Design review of a minibinder against a Fur family regulator

A phenylalanine on one of the target's helices lay at the heart of this site, with leucines and other nonpolar residues around it and charged side chains toward the edges. The target was a bacterial transcriptional regulator of the Fur family, and the binder was a 63-residue miniprotein. Every structure and every effect on binding described here was predicted by computation, and none was measured.

Target sequence: METFVEALRARGLKLTHQRLEIFREIAQTEDHPDAETIFNCVRTRMPTVSLDTVYRTLALLEQGHLISRVEVLPARVRFDANTDHHHHFICTECGLIRDFYSRELEDFSTPVSVRRLGDVKTIHIQLRGVCKACAAQKRGTEQVT

Starting binder sequence: GGNEEEEEEEEKELAKLLAEFLKELAEFIREAIENGKSPRRIRRLARFYAVFMELFMDMVAEQ

Predicted starting complex, target first:
């Protein structure tokens, strides 16, 4: 949809040496670092980098679909007042979040590849896509062209 | 305005840095293939390469 280049131009941002160092760090890692970890790594090579620059660069990469957010801690995810076991649908266009329940997903068996990593205690499923309202808006916009 | 030569030189230096980054990405891809890394890892690196190559082409075209 929106390319990384289009995201930069739409926001009036330029490619910089500091952002390239952030991109390099993200490309190299096989971990799932948080922003502060990336900042500390980049800061050793570029002491003038700010945490704000790291956050904005990560947002650009996410908007350009080069990275995705992994929400592993409650303090780093949106709070959910519903404490029953359930799953989330998330619209990547507007941010709509909807709870849903599925017997099919409750019967989900942990894959063998994951069992070799350790004992799975909980499973939370997030389905990311485009909600019907956003999909209708996109169809209307594209039909005009 | 009055610093067009400095801006042109900065863009040349940034283009060199981006070219070096593309070279590094190509090396990461080659190493991932040689070391039998997962197809997911290889595809992620290839996506980075494609996107940053497009960025490089756009930067050069706007001279």
């Amino acid at each position: 949809m929106e390319t990384f280049v289009e995201a930069l131009r739409a926001r009036g941002l330029k490619l910089t040496h500091q952002r390239l160092e952030i991109f390099r760090e993200i490309a190299q890692t096989e971990d799932h670092p948080d922003a502060e970890t990336i900042f500390n790594c980049v800061r050793t090579r570029m002491p003038t980098v700010s945490l704000d620059t790291v956050y904005r660069t990560l947002a650009l990469l996410e908007q350009g679909h080069l990275i995705s957010r992994v929400e592993v801690l409650p303090a780093r995810v949106r709070f959910d007042a519903n404490t029953d076991h359930h799953h989330h649908f998330i619209c990547t266009e507007c941010g709509l979040i909807r709870d849903f329940y599925s017997r099919e997903l409750e019967d989900f068996s942990t894959p063998v590849s994951v069992r070799r990593l350790g004992d799975v205690k909980t499973i939370h499923i997030q389905l990311r896509g485009v909600c019907k309202a956003c999909a209708a808006q996109k169809r209307g916009t594209e039909q005009v062209t | 305005g009055g610093n067009e030569e400095e801006e042109e030189e900065e863009e040349k230096e940034l283009a060199k840095l981006l070219a070096e980054f593309l070279k590094e990405l190509a090396e990461f891809i080659r190493e991932a293939i040689e070391n039998g890394k997962s197809p997911r890892r290889i595809r992620r690196l290839a996506r980075f390469y494609a996107v940053f190559m497009e960025l490089f082409m756009d930067m050069v075209a706007e001279q």

The binder met the target with two helices and the loop between them. Each variant was built on the working design, the best so far, and compared with it. Substitutions, always in the binder, were carried forward only when predicted binding improved.

With E62->D, predicted binding was unaffected. Neither acid made steady contact with the target from this position at the end of the second helix, so shortening the side chain probably mattered little.

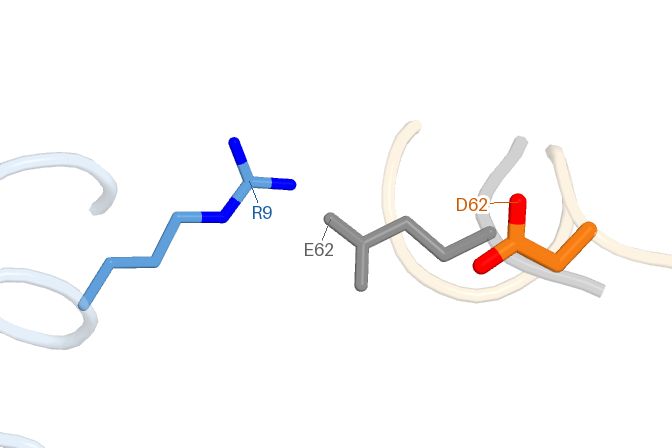
E62->D near target R9, with the old side chain in gray, the new one in orange and target residues in blue. Dashes in these pictures mark polar contacts in a single prediction; a bond that most other predictions lack is treated as absent in the text.

Relative to the working design, the variant with K37->R and R41->I was predicted to bind worse. Loop residue K37 had formed a salt bridge with target E30. R41, on the second helix, had done the same while hydrogen bonding to the backbone of target A27, Q28 and T29. Isoleucine can supply neither interaction, which made it a plausible cause, but the variant could not be placed reliably and the two substitutions were not separated.

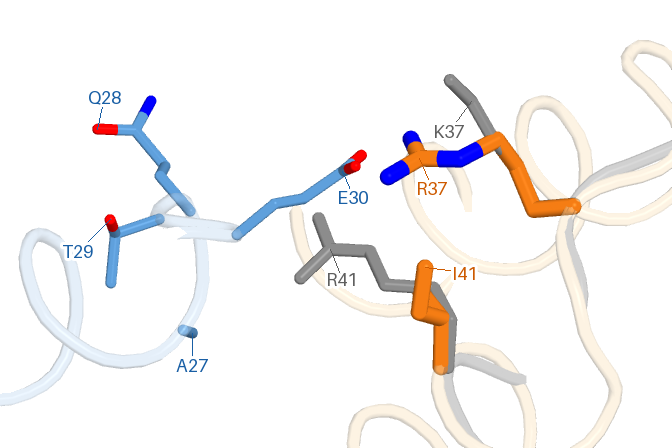
R41->I and K37->R laid onto the earlier design's pose, with target A27, Q28, T29 and E30.

Under L18->I and F21->L, both in the first helix, the modelled affinity moved downward. L18 had rested on target L15, and the F21 ring had lain across target L20, F23, R24 and A27. The new binding geometry was uncertain. Both replacements were still hydrophobic, so a poorer fit of shape may have been responsible, at either position or both.

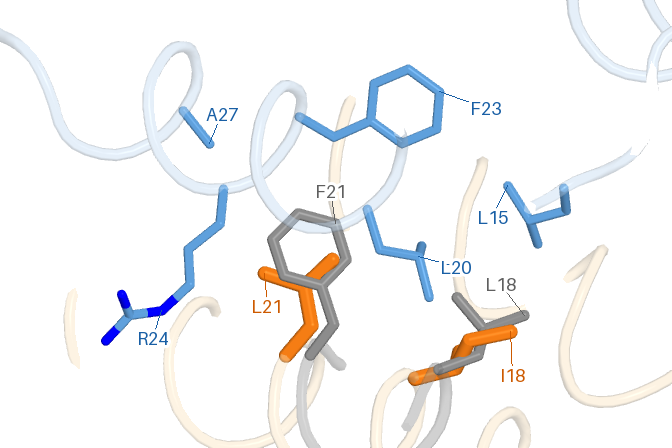
F21->L and L18->I with target L15, L20, F23, R24 and A27.

What L18->R did to predicted binding was weaken it greatly. No dependable model of the complex emerged, but this substitution stood alone. It put a charge where leucine had covered target L15, and the cost of burying that charge against a nonpolar side chain was the likely explanation.

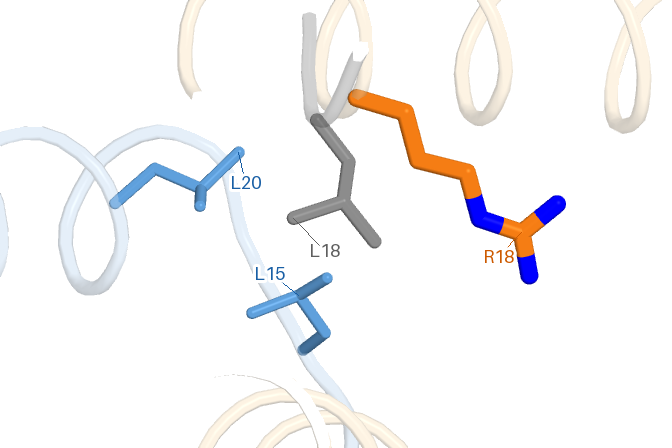
L18->R laid onto the earlier design's pose, with target L15 and L20.

With F28->M, computed binding improved. The phenylalanine, late in the first helix, had touched only target Q28, whereas methionine reached target A27 as well. A flexible chain may have followed this end of the target helix better than a rigid ring. Although R41 lost its salt bridge to target E30 and L55 drew away from target V5, M28 entered the working design.

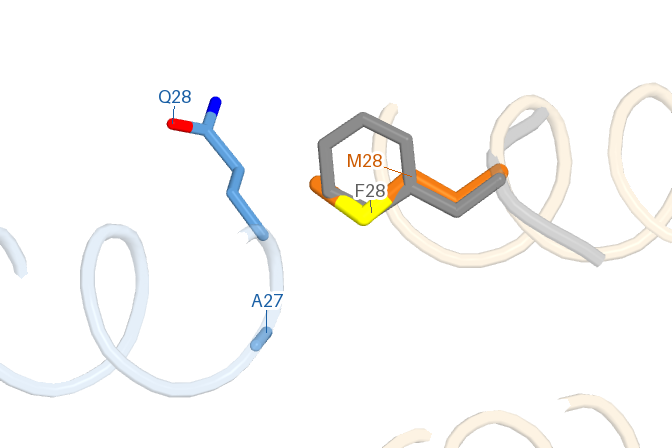
F28->M with target A27 and Q28.

Against the updated working design, K37->R alone was expected to bind about the same. Arginine kept the salt bridge to target E30, and R41 regained its own. Either positive residue apparently served in this loop, which pointed to R41->I as the likelier source of the earlier pair's loss.

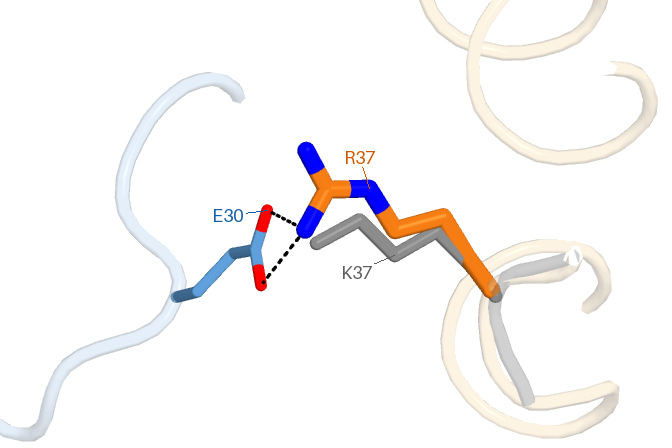
K37->R beside target E30, with the old binder laid onto the new pose.

Under R47->N, the predicted affinity hardly moved. The arginine had reached from the second helix to hydrogen bond with the backbone of target H65, while the shorter asparagine only grazed target L66. That bond seemed to be dispensable.

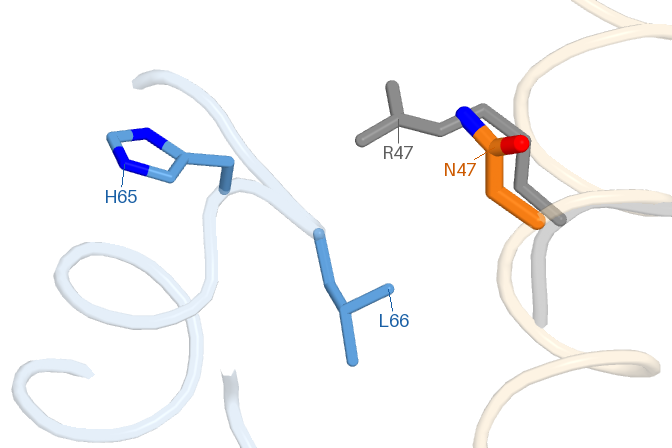
R47->N with target H65 and L66.

K12->R left modelled binding much as it was. Neither residue engaged the target from this first-helix position, and the charge was conserved. Elsewhere F52 picked up target L66 and L55 returned to target V5, without evident benefit.

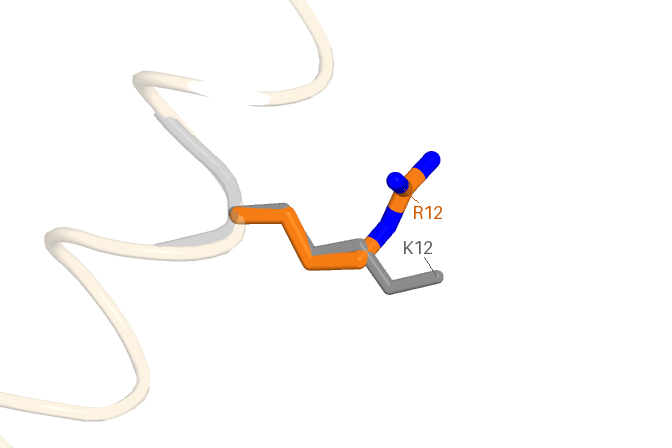
K12->R with the old binder laid onto the new pose and no target residue near enough to draw.

In the case of V51->A, predicted binding improved. Alanine sat against target F4 and L66 just as valine had, and R47 lost its bond to the target H65 backbone, so the contacts did not explain the gain. The smaller residue may have eased crowding, or alanine's greater preference for helices may have steadied the second helix. A51 was carried forward.

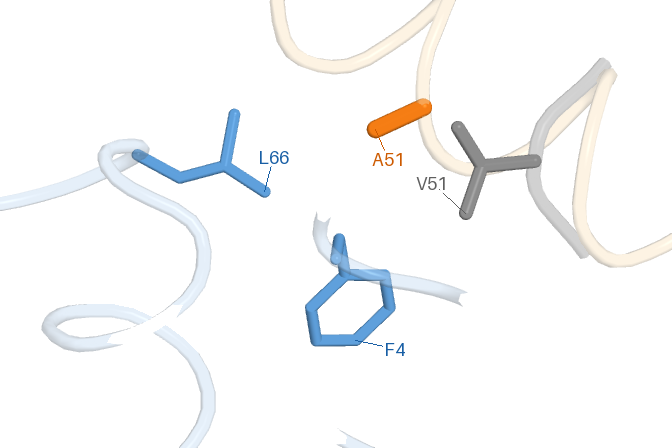
V51->A with target F4 and L66.

Relative to the working design, the combination of E11->K, F21->A and R47->L was predicted to bind far worse. Position 11 stayed clear of the target, and L47 gave up a hydrogen bond that R47 had by then made to target T83, merely brushing target L66. A21 retained target R24 but lost target L20, F23 and A27, and neighboring binder residues shifted their packing. Since position 47 had already tolerated asparagine, the hollow left by the missing ring was the leading suspect, though it was not isolated.

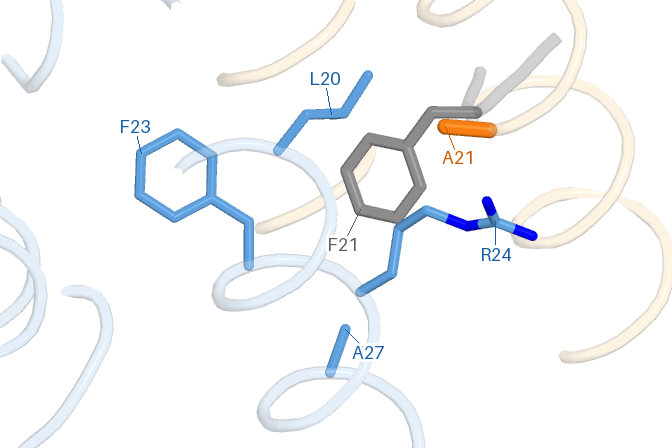
F21->A with target L20, F23, R24 and A27.

Under E9->R and D58->E, the computed affinity stayed about level. Binder position 9 had no lasting contact either way. Near the end of the second helix, the longer glutamate kept the aspartate's salt bridge to target R9 but no longer lay against target V5.

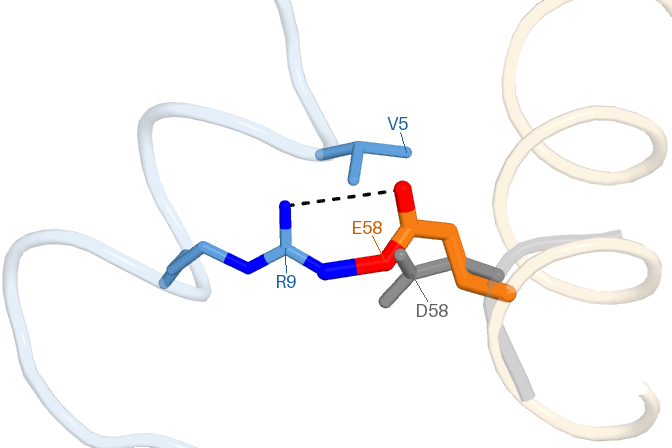
D58->E with target V5 and R9.

What E11->W, F52->Q and E54->I together did to predicted binding was weaken it sharply. W11 did not engage the target, and I54 kept the glutamate's contact with target V5 while adding target M1. F52 had nestled against target F4 and F23, but glutamine only skimmed target L20 and F23. Trading an aromatic ring for a polar amide on this hydrophobic surface probably hurt, although the other substitutions could have contributed.

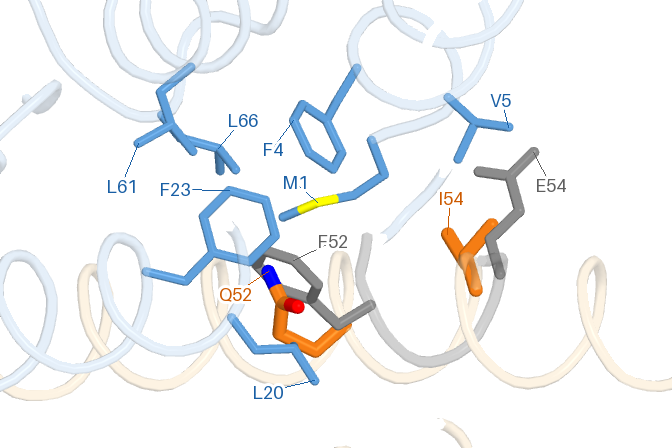
F52->Q and E54->I with target M1, F4, V5, L20, F23, L61 and L66.

With L25->Q, R41->K and F52->Y, modelled binding suffered. Position 25 remained in marginal contact with target A27. Lysine kept the charge at position 41 but lost the hydrogen bonds to the backbone of target A27, Q28 and T29, perhaps because its amine could not span what arginine's broad guanidinium group had. Y52 held target F23 but exchanged target F4 for L20, and binder F21 slipped off target F23 and A27. A new hydrogen bond from E24 to target Q28 did not compensate, and no single substitution could be blamed.

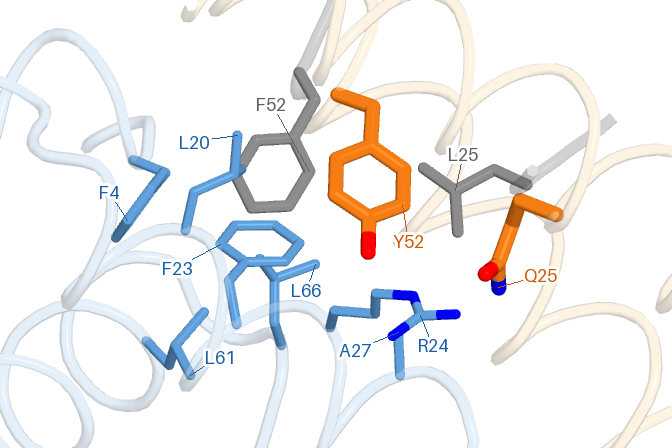
F52->Y and L25->Q with target F4, L20, F23, R24, A27, L61 and L66.

Compared with the working design, the variant carrying L17->E, F48->W and D58->E was predicted to bind better. In the second helix, tryptophan kept the phenylalanine's contacts with target I26, A27 and L66, extended to target F23 and L61, and hydrogen bonded to the backbone of target L66. Its larger ring system and indole NH appeared to suit a nonpolar pocket with an available backbone carbonyl. In the first helix, E17 preserved the leucine's packing on target H17 and L20 and added a hydrogen bond to that histidine, though it came close to the like charge of target E21. E58 reproduced the aspartate's contacts with target V5 and R9. W48 offered the most persuasive explanation but was never tried alone, and all three were kept.

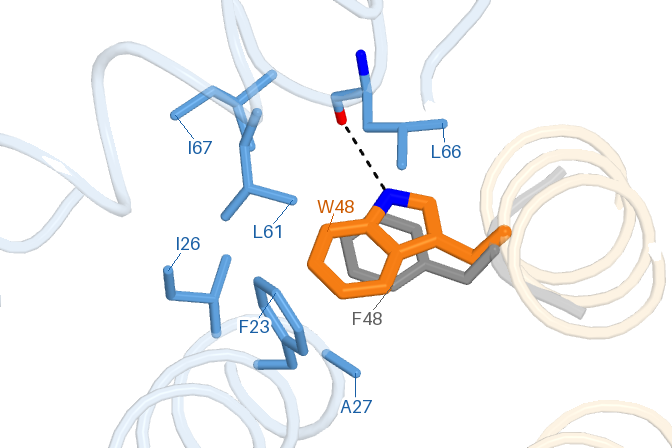
F48->W with target F23, I26, A27, L61, L66 and I67.

Under E4->P and A15->I, the expected affinity moved upward. Neither first-helix position had steady contact with the target before or after, so the contacts offered no reason. Proline is often accommodated at the start of a helix, and isoleucine might have improved the binder's internal packing, but both ideas were conjecture. The pair joined the working design.

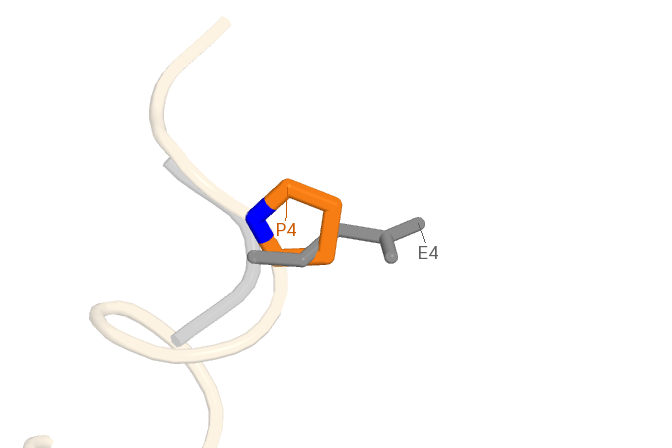
E4->P, with no target residue near enough to draw.

L55->R weakened predicted binding. From the second helix, arginine still touched target L15, as leucine had, and also reached target L8, but nearby binder M59 lost its hold on target L15. As at position 18, a charge seemed poorly suited to the surface around this target leucine, even when the longer side chain reached more of it.

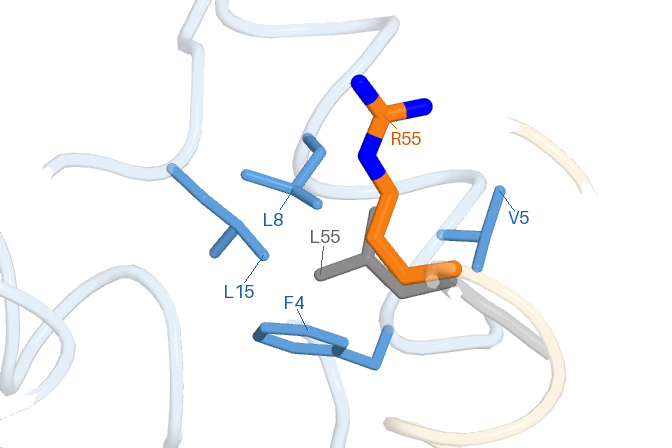
L55->R with target F4, V5, L8 and L15.

With E58->H, computed binding was essentially unaffected. Histidine gave up the salt bridge to target R9 and instead leaned against target V5 and R9. The ion pair at this edge was apparently worth no more than the packing that replaced it.

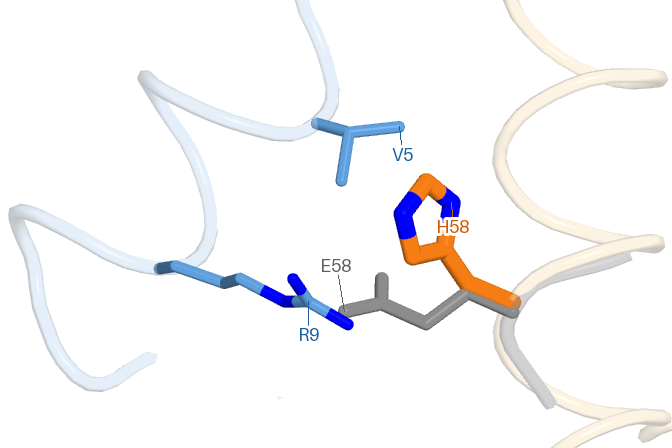
E58->H with target V5 and R9.

Relative to the working design, the variant with L14->M, R40->H and I42->V was predicted to bind about equally. In the first helix, methionine covered target L15, T16 and H17 as leucine had, while positions 40 and 42 stayed out of the interface. R41 recovered its salt bridge to target E30 but lost its bond to the target A27 backbone, and E17 lost its bond to target H17. These shifts may have been minor or may have offset one another.

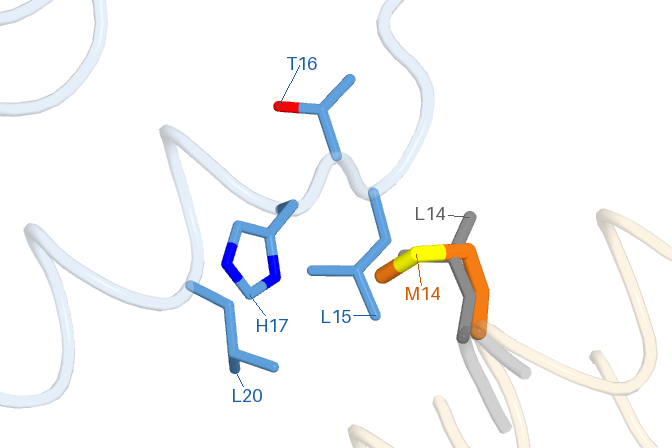
L14->M with target L15, T16, H17 and L20.

Under L14->M alone, the modelled affinity again did not move appreciably. Methionine met the same target residues, and L55 additionally touched target L8. Either nonpolar side chain seemed adequate here, and leucine stayed.

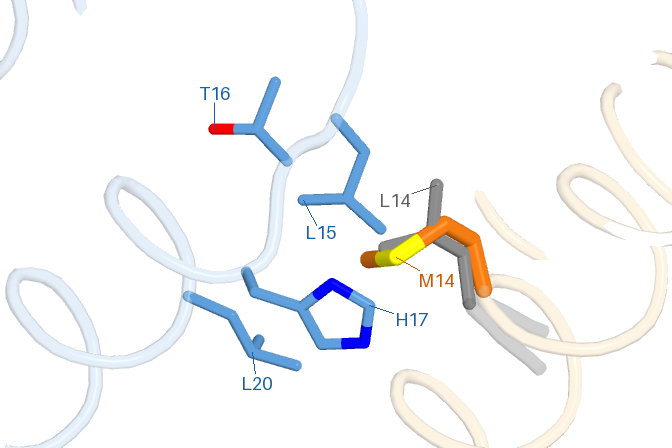
L14->M as a single substitution, with target L15, T16, H17 and L20.

The best design overall carried E4->P, A15->I, L17->E, F28->M, F48->W, V51->A and D58->E. It was predicted to bind far better than the starting binder, and its interface was modelled with confidence.

Final binder sequence: GGNPEEEEEEEKELIKELAEFLKELAEMIREAIENGKSPRRIRRLARWYAAFMELFMEMVAEQ

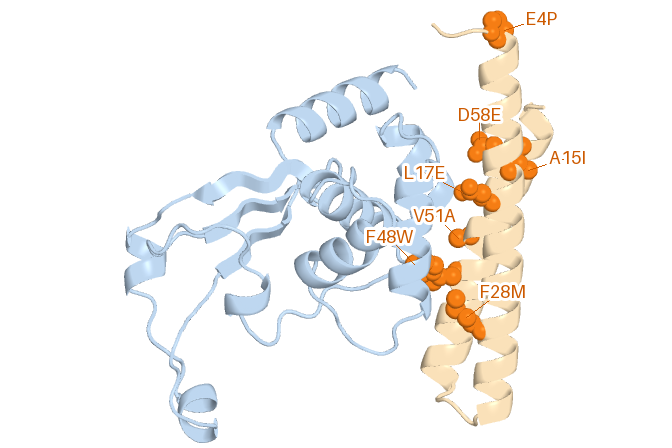
The final complex, with the target in pale blue, the binder in pale orange and side chains that differ from the start as orange spheres.

For this target, the predictions favored an aromatic core around target F23, formed by binder F21, W48 and F52, with the tryptophan also reaching the side chain and backbone of target L66. Beside it they favored small alanine at binder position 51 and flexible methionine at 28. Nonpolar binder residues at 14, 18, 55 and 59 covered target L15. The favored polar contacts were binder R41 against the backbone of target A27 to T29, lysine or arginine at 37 facing target E30, and glutamates at 17 and 24 facing target H17 and R24, though E24 was never varied. Binder positions 12, 47, 58 and 62 tolerated change, while P4 and I15 came with a predicted gain from outside the interface.

The clearest thing to avoid, according to the predictions, was arginine at binder position 18 or 55, against the target's leucines. Shrinking F21, making position 52 more polar and replacing R41 also appeared only in variants predicted to bind worse, although each was always accompanied by other substitutions.